User: The target is a hydrolase from Stenotrophomonas: MLHLLTVGLSHGHTGRTIRTSERTMHTHVEQIGSTRVLRSADTGPLLDGNALRDLVGDALGHQAEWIAVPVQRLSADFFELRSGMAGLWLQMLVNYRLRFAVLGDVSAYRAQSESLDAWITECNRGHNGCFVADWDALLARLPPPASTG

The starting minibinder is: MNEKDMSPEQLKEGFKVAIRKYLKEKGVELTEAKIGAMAEILSGFVQEGDLTIEQIAEENYLAIVRL

A model of the two together, with the target as the first chain:
């Protein structure tokens, strides 16, 4: 558990602010050549809309270009396109020029919705978001490390 | 007819029309599969506020063309 007090606050303010998003998201930054990826842990509570928003803030704070989220961290509502959950997150990602990766098996979701299936296919054809089997599949889509064959 | 009273199918078709119109104005082409997927994604925003279908499509242009 992250025991954070905001110790950089000026004297006389509340020194007891705790950033609950850090406790919920369990993230770390991976540097892959010139690309930084904010990676959510494989296990942990489901990420709600606020946690998804906080991932955007964390990525910006660490100057990451990608946010990678394991599929088991996402609720079924994320995959229900009409729920608005994915849409709101995508809007923020696009506005801040961030890219996303969802890691894991989405085949059951794709089988249940023609629109979701099409969206995943179109994301994977593009360069700004993808649904891939695992971390290694994401790495294969990133620029190779510099110059060392 | 208020967008919040439309069926999911009516909303999706309304968004497809709005997206195609805006893309044509911008000189951008997307596949019908992508237009349909984005239409369904944007239909979720009708329940989040009071914006019209056209306003939602315009506000989300970058998402439509980038994703």
């Amino acid at each position: 558990m992250l025991h954070l007090l905001t110790v950089g606050l000026s004297h006389g303010h509340t020194g007891r602010t705790i950033r609950t998003s850090e406790r919920t998201m369990h993230t770390h930054v991976e540097q892959i050549g010139s690309t930084r990826v904010l990676r959510s842990a494989d296990t942990g509570p489901l990420l709600d809309g606020n946690a998804l928003r906080d991932l955007v803030g964390d990525a910006l704070g660490h100057q990451a270009e990608w946010i990678a989220v394991p599929v088991q961290r996402l609720s079924a509502d994320f995959f229900e396109l009409r729920s608005g959950m994915a849409g709101l997150w995508l809007q923020m990602l696009v506005n801040y020029r961030l890219r996303f990766a969802v890691l894991g098996d989405v085949s059951a979701y794709r089988a249940q919705s023609e629109s979701l299936d099409a969206w995943i296919t179109e994301c994977n054809r593009g360069h700004n978001g993808c649904f891939v089997a695992d971390w290694d599949a994401l790495l294969a889509r990133l620029p190779p490390p510099a110059s060392t064959g | 007819m208020n967008e919040k009273d439309m069926s999911p199918e009516q909303l999706k078709e309304g968004f497809k029309v709005a997206i195609r119109k805006y893309l044509k104005e911008k000189g951008v082409e997307l596949t019908e599969a992508k237009i349909g997927a984005m239409a369904e994604i944007l239909s979720g925003f009708v329940q989040e506020g009071d914006l019209t279908i056209e306003q939602i499509a315009e506000e989300n242009y970058l998402a439509i063309v980038r994703l």

Expert: Every structure and outcome here is a computed prediction, not a laboratory measurement.

User: Does changing the binder's I to F at position 41 undermine what it already does well?

Expert: Yes, predicted binding falls sharply, so the starting design remains the baseline. In helix 2, I41 rests against the target's L81 and W119. With F, the binder cannot be placed reliably, which suggests the ring is too bulky.

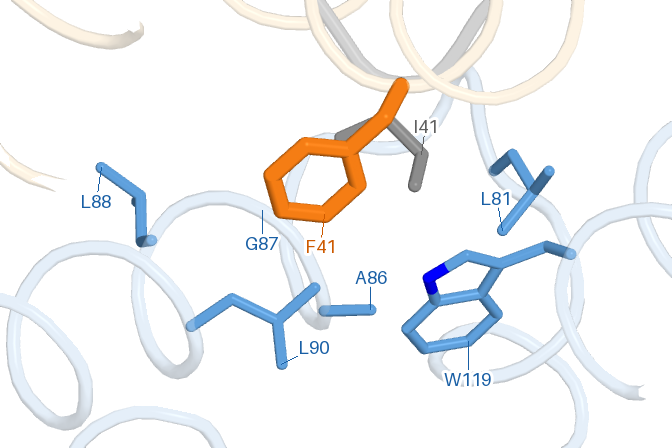
I to F at position 41, overlaid on the earlier pose, with the old side chain gray, the new one orange and target residues, including L81 and W119, blue. In every panel, a dashed line is a polar contact in that particular model; the text follows the consensus of the predictions, so the two can differ.

User: What's the binding outcome of M to L at position 38?

Expert: A predicted reduction, so M stays. This helix 2 residue grazes the target's W119, whereas L makes no consistent contact. The branched side chain may lack methionine's reach.

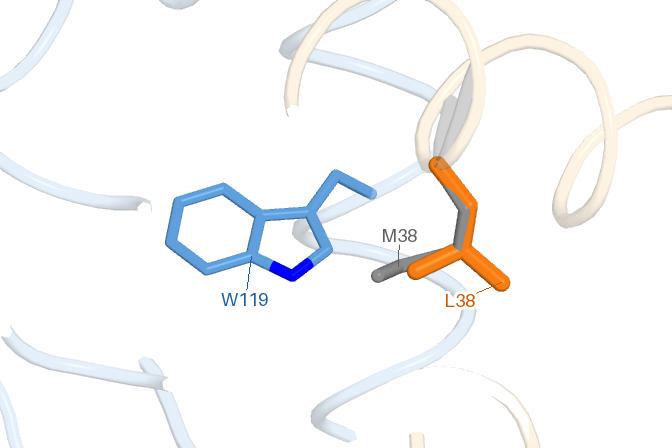
M to L at position 38, with target W119.

User: Is the effect of G to S at position 44 positive, negative or null?

Expert: Strongly negative for predicted affinity, so G stays. In helix 2, G44 skims the target's R82 and G84, and the mutant has no dependable binding mode. There is probably no room for even a small side chain.

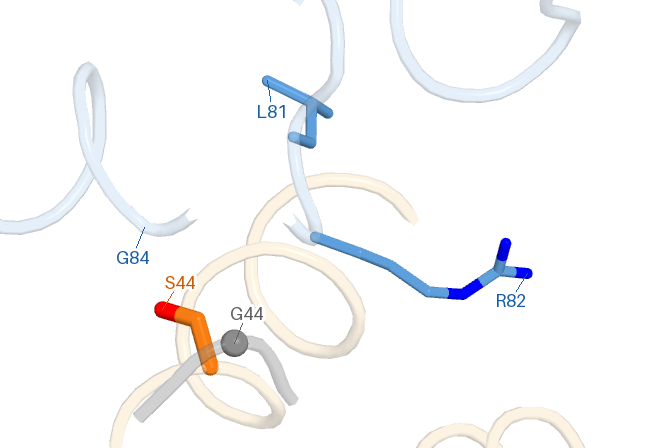
G to S at position 44, with target L81, R82 and G84.

User: T to G at position 31: good idea or bad idea?

Expert: Neither, really. Predicted binding holds steady, and T stays. This loop residue loses its hydrogen bond to the target's E122, so that bond seems to contribute little.

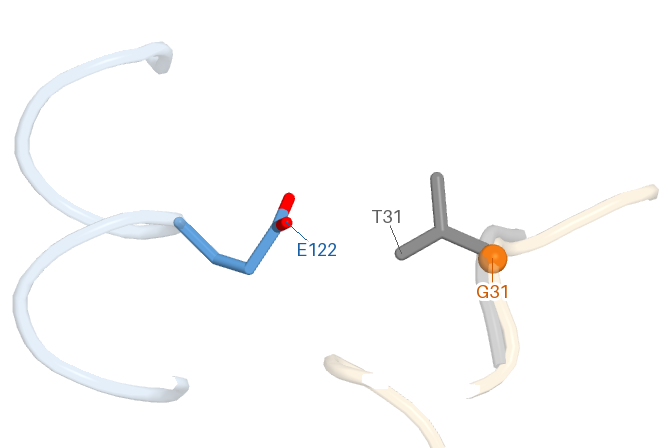
T to G at position 31, with target E122.

User: Would you expect E to I at position 40 to help the binder engage?

Expert: No, it should hinder engagement severely, so E stays. From helix 2, E40 lies against the target's L81, forms a salt bridge with R82 and hydrogen-bonds to S115. Isoleucine can make neither polar interaction, which may be why the mutant's placement becomes uncertain.

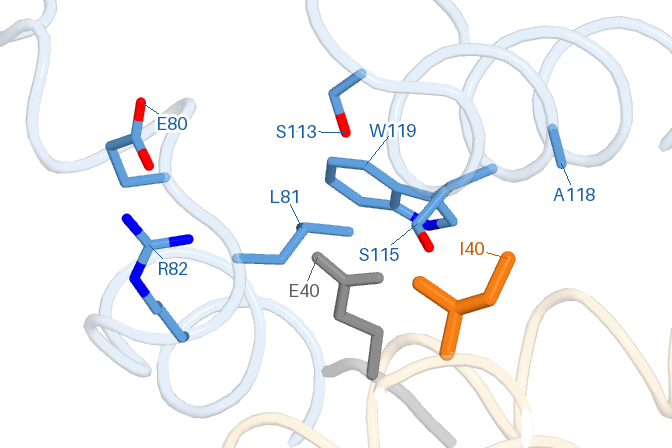
E to I at position 40, with target L81, R82 and S115.

User: Does G to T at position 49 undermine the baseline?

Expert: No, it greatly improves predicted binding, and this mutant becomes the baseline. Neither residue at this loop position consistently touches the target. Elsewhere, binder N60, L62 and L67 gain packing against target Q91, V94 and F100, respectively. A stiffer loop might seat helix 3 better, but no direct contact explains the gain.

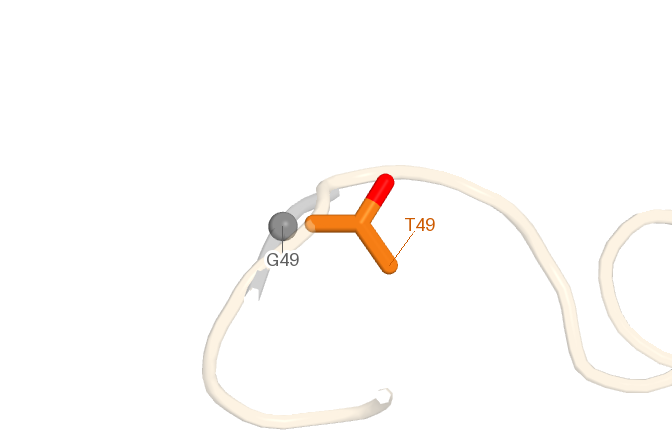
G to T at position 49, with no target residue close enough to draw.

User: What happens to binding with A to Y at position 63?

Expert: A large predicted reduction, so A stays. In helix 3, A63 just brushes the target's V94. Tyrosine reaches target L90, but the newly gained packing against Q91, V94 and F100 disappears, as though the ring displaces the helix.

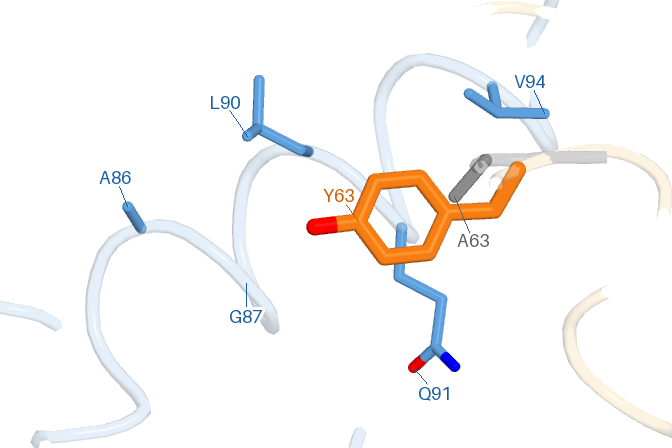
A to Y at position 63, with target L90, Q91 and V94.

User: Is A to N at position 37 positive, negative or null for affinity?

Expert: Strongly negative in the prediction, so A stays. This helix 2 alanine sits against the target's W119, and with N no convincing complex emerges. A larger, polar group probably fits poorly against that ring.

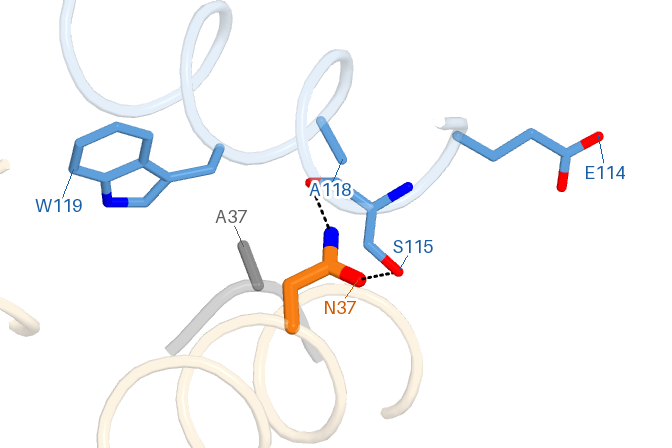
A to N at position 37, with target S115, A118 and W119.

User: I to L at position 41: good or bad for binding?

Expert: Bad; predicted binding drops steeply, and I stays. Leucine keeps the target's L81 but trades W119 for G87, and binder T31 loses its hydrogen bond to target E122. Since F also fares badly, the site appears to need isoleucine's shape as well as its hydrophobicity.

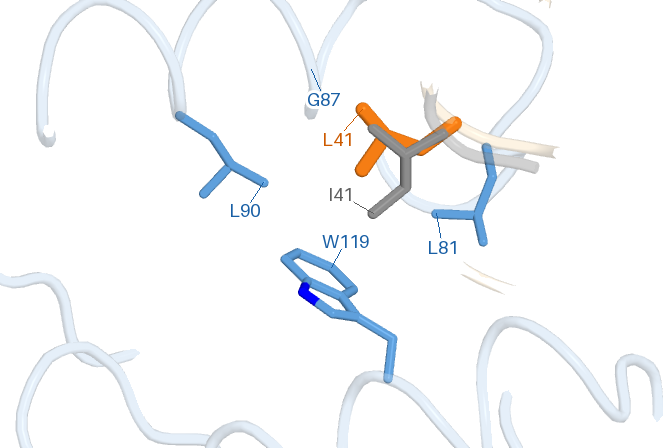
I to L at position 41, with target L81, G87 and W119.

User: Would you expect K to R at position 34 to help?

Expert: No, it is expected to hinder binding, so K stays. Both side chains lean from helix 2 onto the target's E122. With R, binder T31 loses its bond to E122, and target L90 meets binder M38 and A63 instead of L67. These mixed shifts leave the cause unclear.

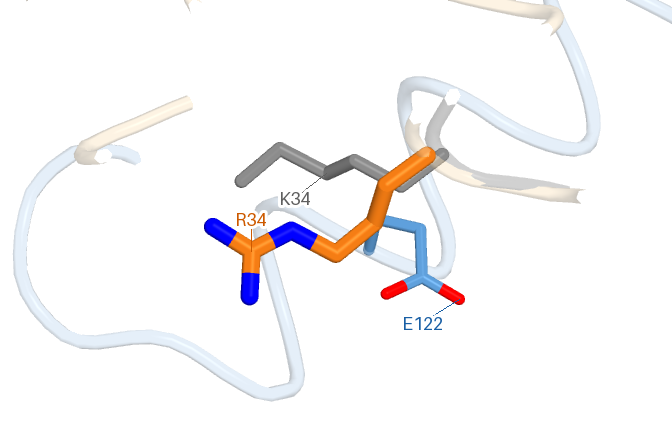
K to R at position 34, with target E122.

User: Does T to S at position 31 undermine the baseline?

Expert: No, predicted binding keeps pace, and T is retained. Serine preserves the hydrogen bond to the target's E122, so threonine's methyl group looks dispensable.

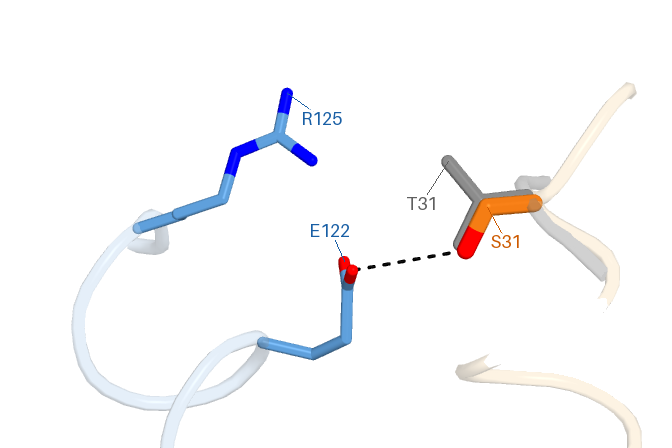
T to S at position 31, with target E122 and R125.

User: What's the binding outcome of T to R at position 31?

Expert: A predicted improvement, and R joins the baseline. The hydrogen bond to the target's E122 gives way to a salt bridge and packing with that residue. This apparently outweighs the nearby positive charge of target R125. Since G and S make little difference, charge and reach probably supply the gain.

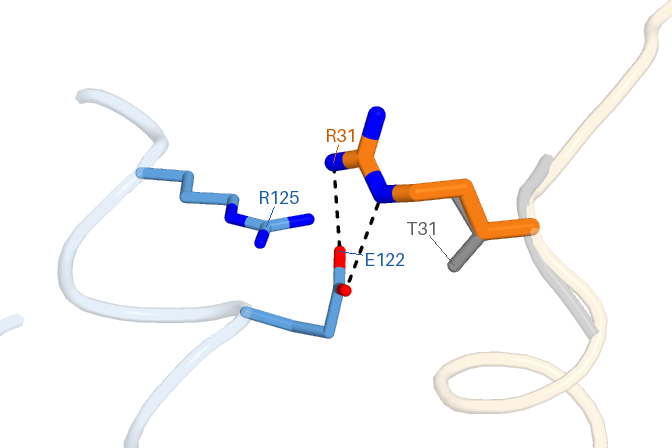
T to R at position 31, with target E122 and R125.

User: Is the effect of A to H at position 33 positive, negative or null?

Expert: Null for predicted affinity, so A stays. In helix 2, A33 lightly touches the target's A118 and E122. Histidine settles against both and hydrogen-bonds to E122, yet the extra contacts bring no evident benefit.

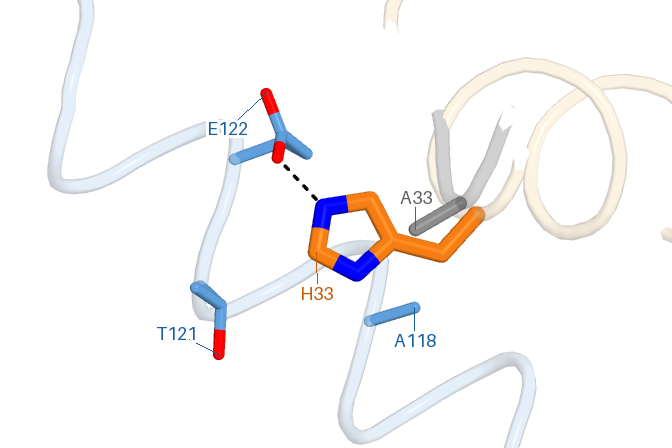
A to H at position 33, with target A118, T121 and E122.

User: P to D at position 8: good idea or bad idea?

Expert: Neither; modelled binding holds steady, and P stays. Both residues touch the target's R82 from helix 1. Despite its opposite charge, aspartate forms no salt bridge with it.

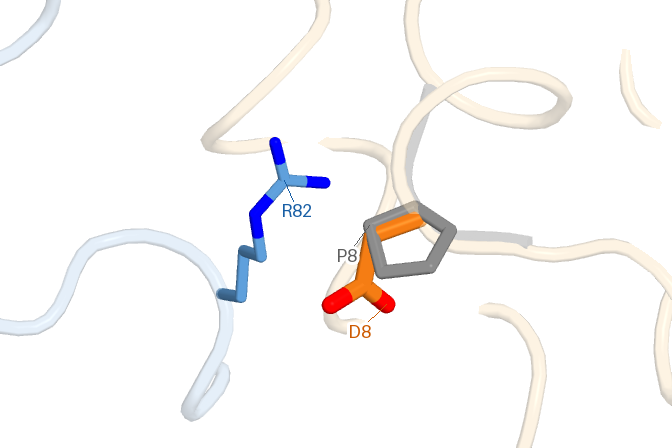
P to D at position 8, with target R82.

User: Would you expect E to W at position 40 to help?

Expert: No, it should greatly hinder engagement, so E stays. Tryptophan still contacts the target's L81, R82 and S115, but the salt bridge and hydrogen bond vanish, and binder L67 loses its hold on target F100 and W119. As with isoleucine, hydrophobic bulk seems no substitute for the acid.

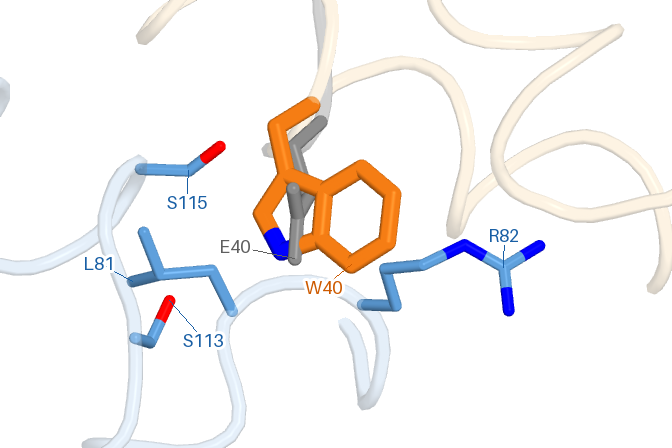
E to W at position 40, with target L81, R82 and S115.

User: Does E to D at position 40 undermine the baseline?

Expert: No, computed binding keeps pace, and E is retained. Aspartate preserves the packing, the salt bridge to target R82 and the hydrogen bond to target S115. Set beside I and W, this suggests the carboxylate matters more than side-chain length.

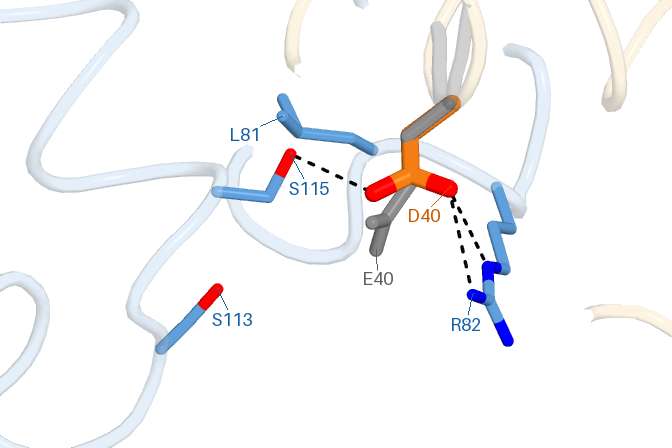
E to D at position 40, with target L81, R82 and S115.

User: What happens to binding with F to Y at position 45?

Expert: A predicted reduction, so F stays. From helix 2, F45 covers the target's G87, L88 and Q91. Tyrosine adds a hydrogen bond to the G87 backbone, but both it and binder N60 lose packing against Q91. Accommodating the hydroxyl may cost more than the bond returns.

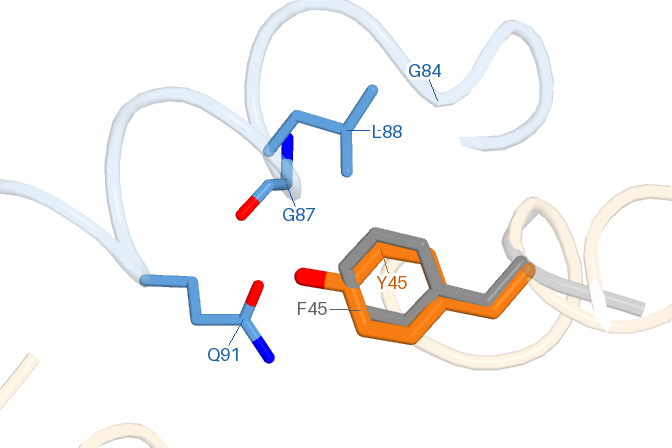
F to Y at position 45, with target G87, L88 and Q91.

User: Is L to F at position 67 positive, negative or null for affinity?

Expert: Positive in the prediction, and F joins the baseline. At the binder's C terminus, L67 contacts the target's L90, V94, F100 and N128, with a backbone hydrogen bond to W119. Phenylalanine keeps these and adds target L93 and G129, although binder N60 loses packing against Q91. The ring probably fills this largely hydrophobic patch better.

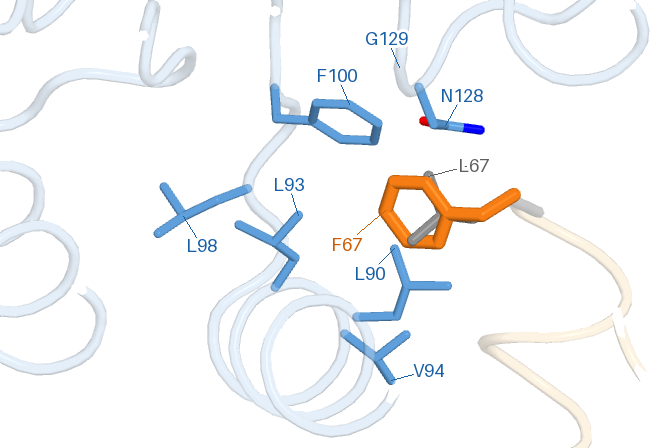
L to F at position 67, with target L90, L93, V94, F100, N128 and G129.

User: Which design comes out best?

Expert: The one combining G to T at position 49, T to R at position 31 and L to F at position 67. Its interface is confidently modelled, and it is predicted to bind far better than the start.

Its sequence is: MNEKDMSPEQLKEGFKVAIRKYLKEKGVELREAKIGAMAEILSGFVQETDLTIEQIAEENYLAIVRF

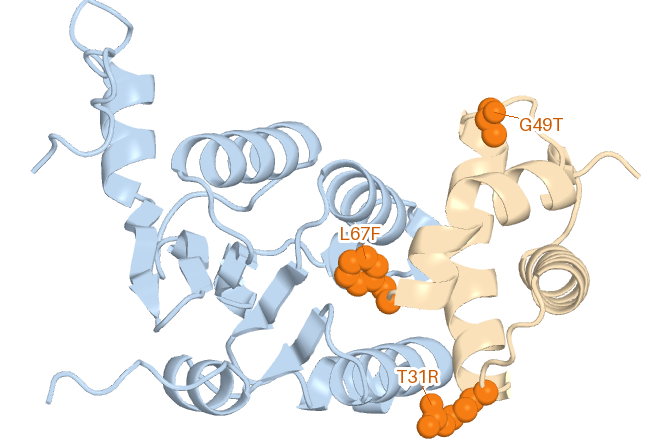
The whole final complex, with the target pale blue, the binder pale orange and side chains that differ from the start as orange spheres.

User: What does this target want from a binder?

Expert: The predictions favor a closely fitted helix 2: small A37 against target W119, I41 against L81 and W119, flexible M38, no side chain at position 44, and F45 over target G87, L88 and Q91. They favor an acid, E or D, at binder position 40 facing target R82 and S115, although the salt bridge to R82 is absent from the final model.

Beyond that helix, they favor R31 near the target's acidic E122, aromatic F67 in the target's hydrophobic patch around L90, V94 and F100, and T49 in the loop, where the benefit appears indirect.

On the binder, they argue against N at 37, S at 44, Y at 63 and hydrophobic residues at 40. Even conservative changes at 34, 38, 41 and 45 weaken predicted binding, so similar chemistry is no guarantee of a similar fit.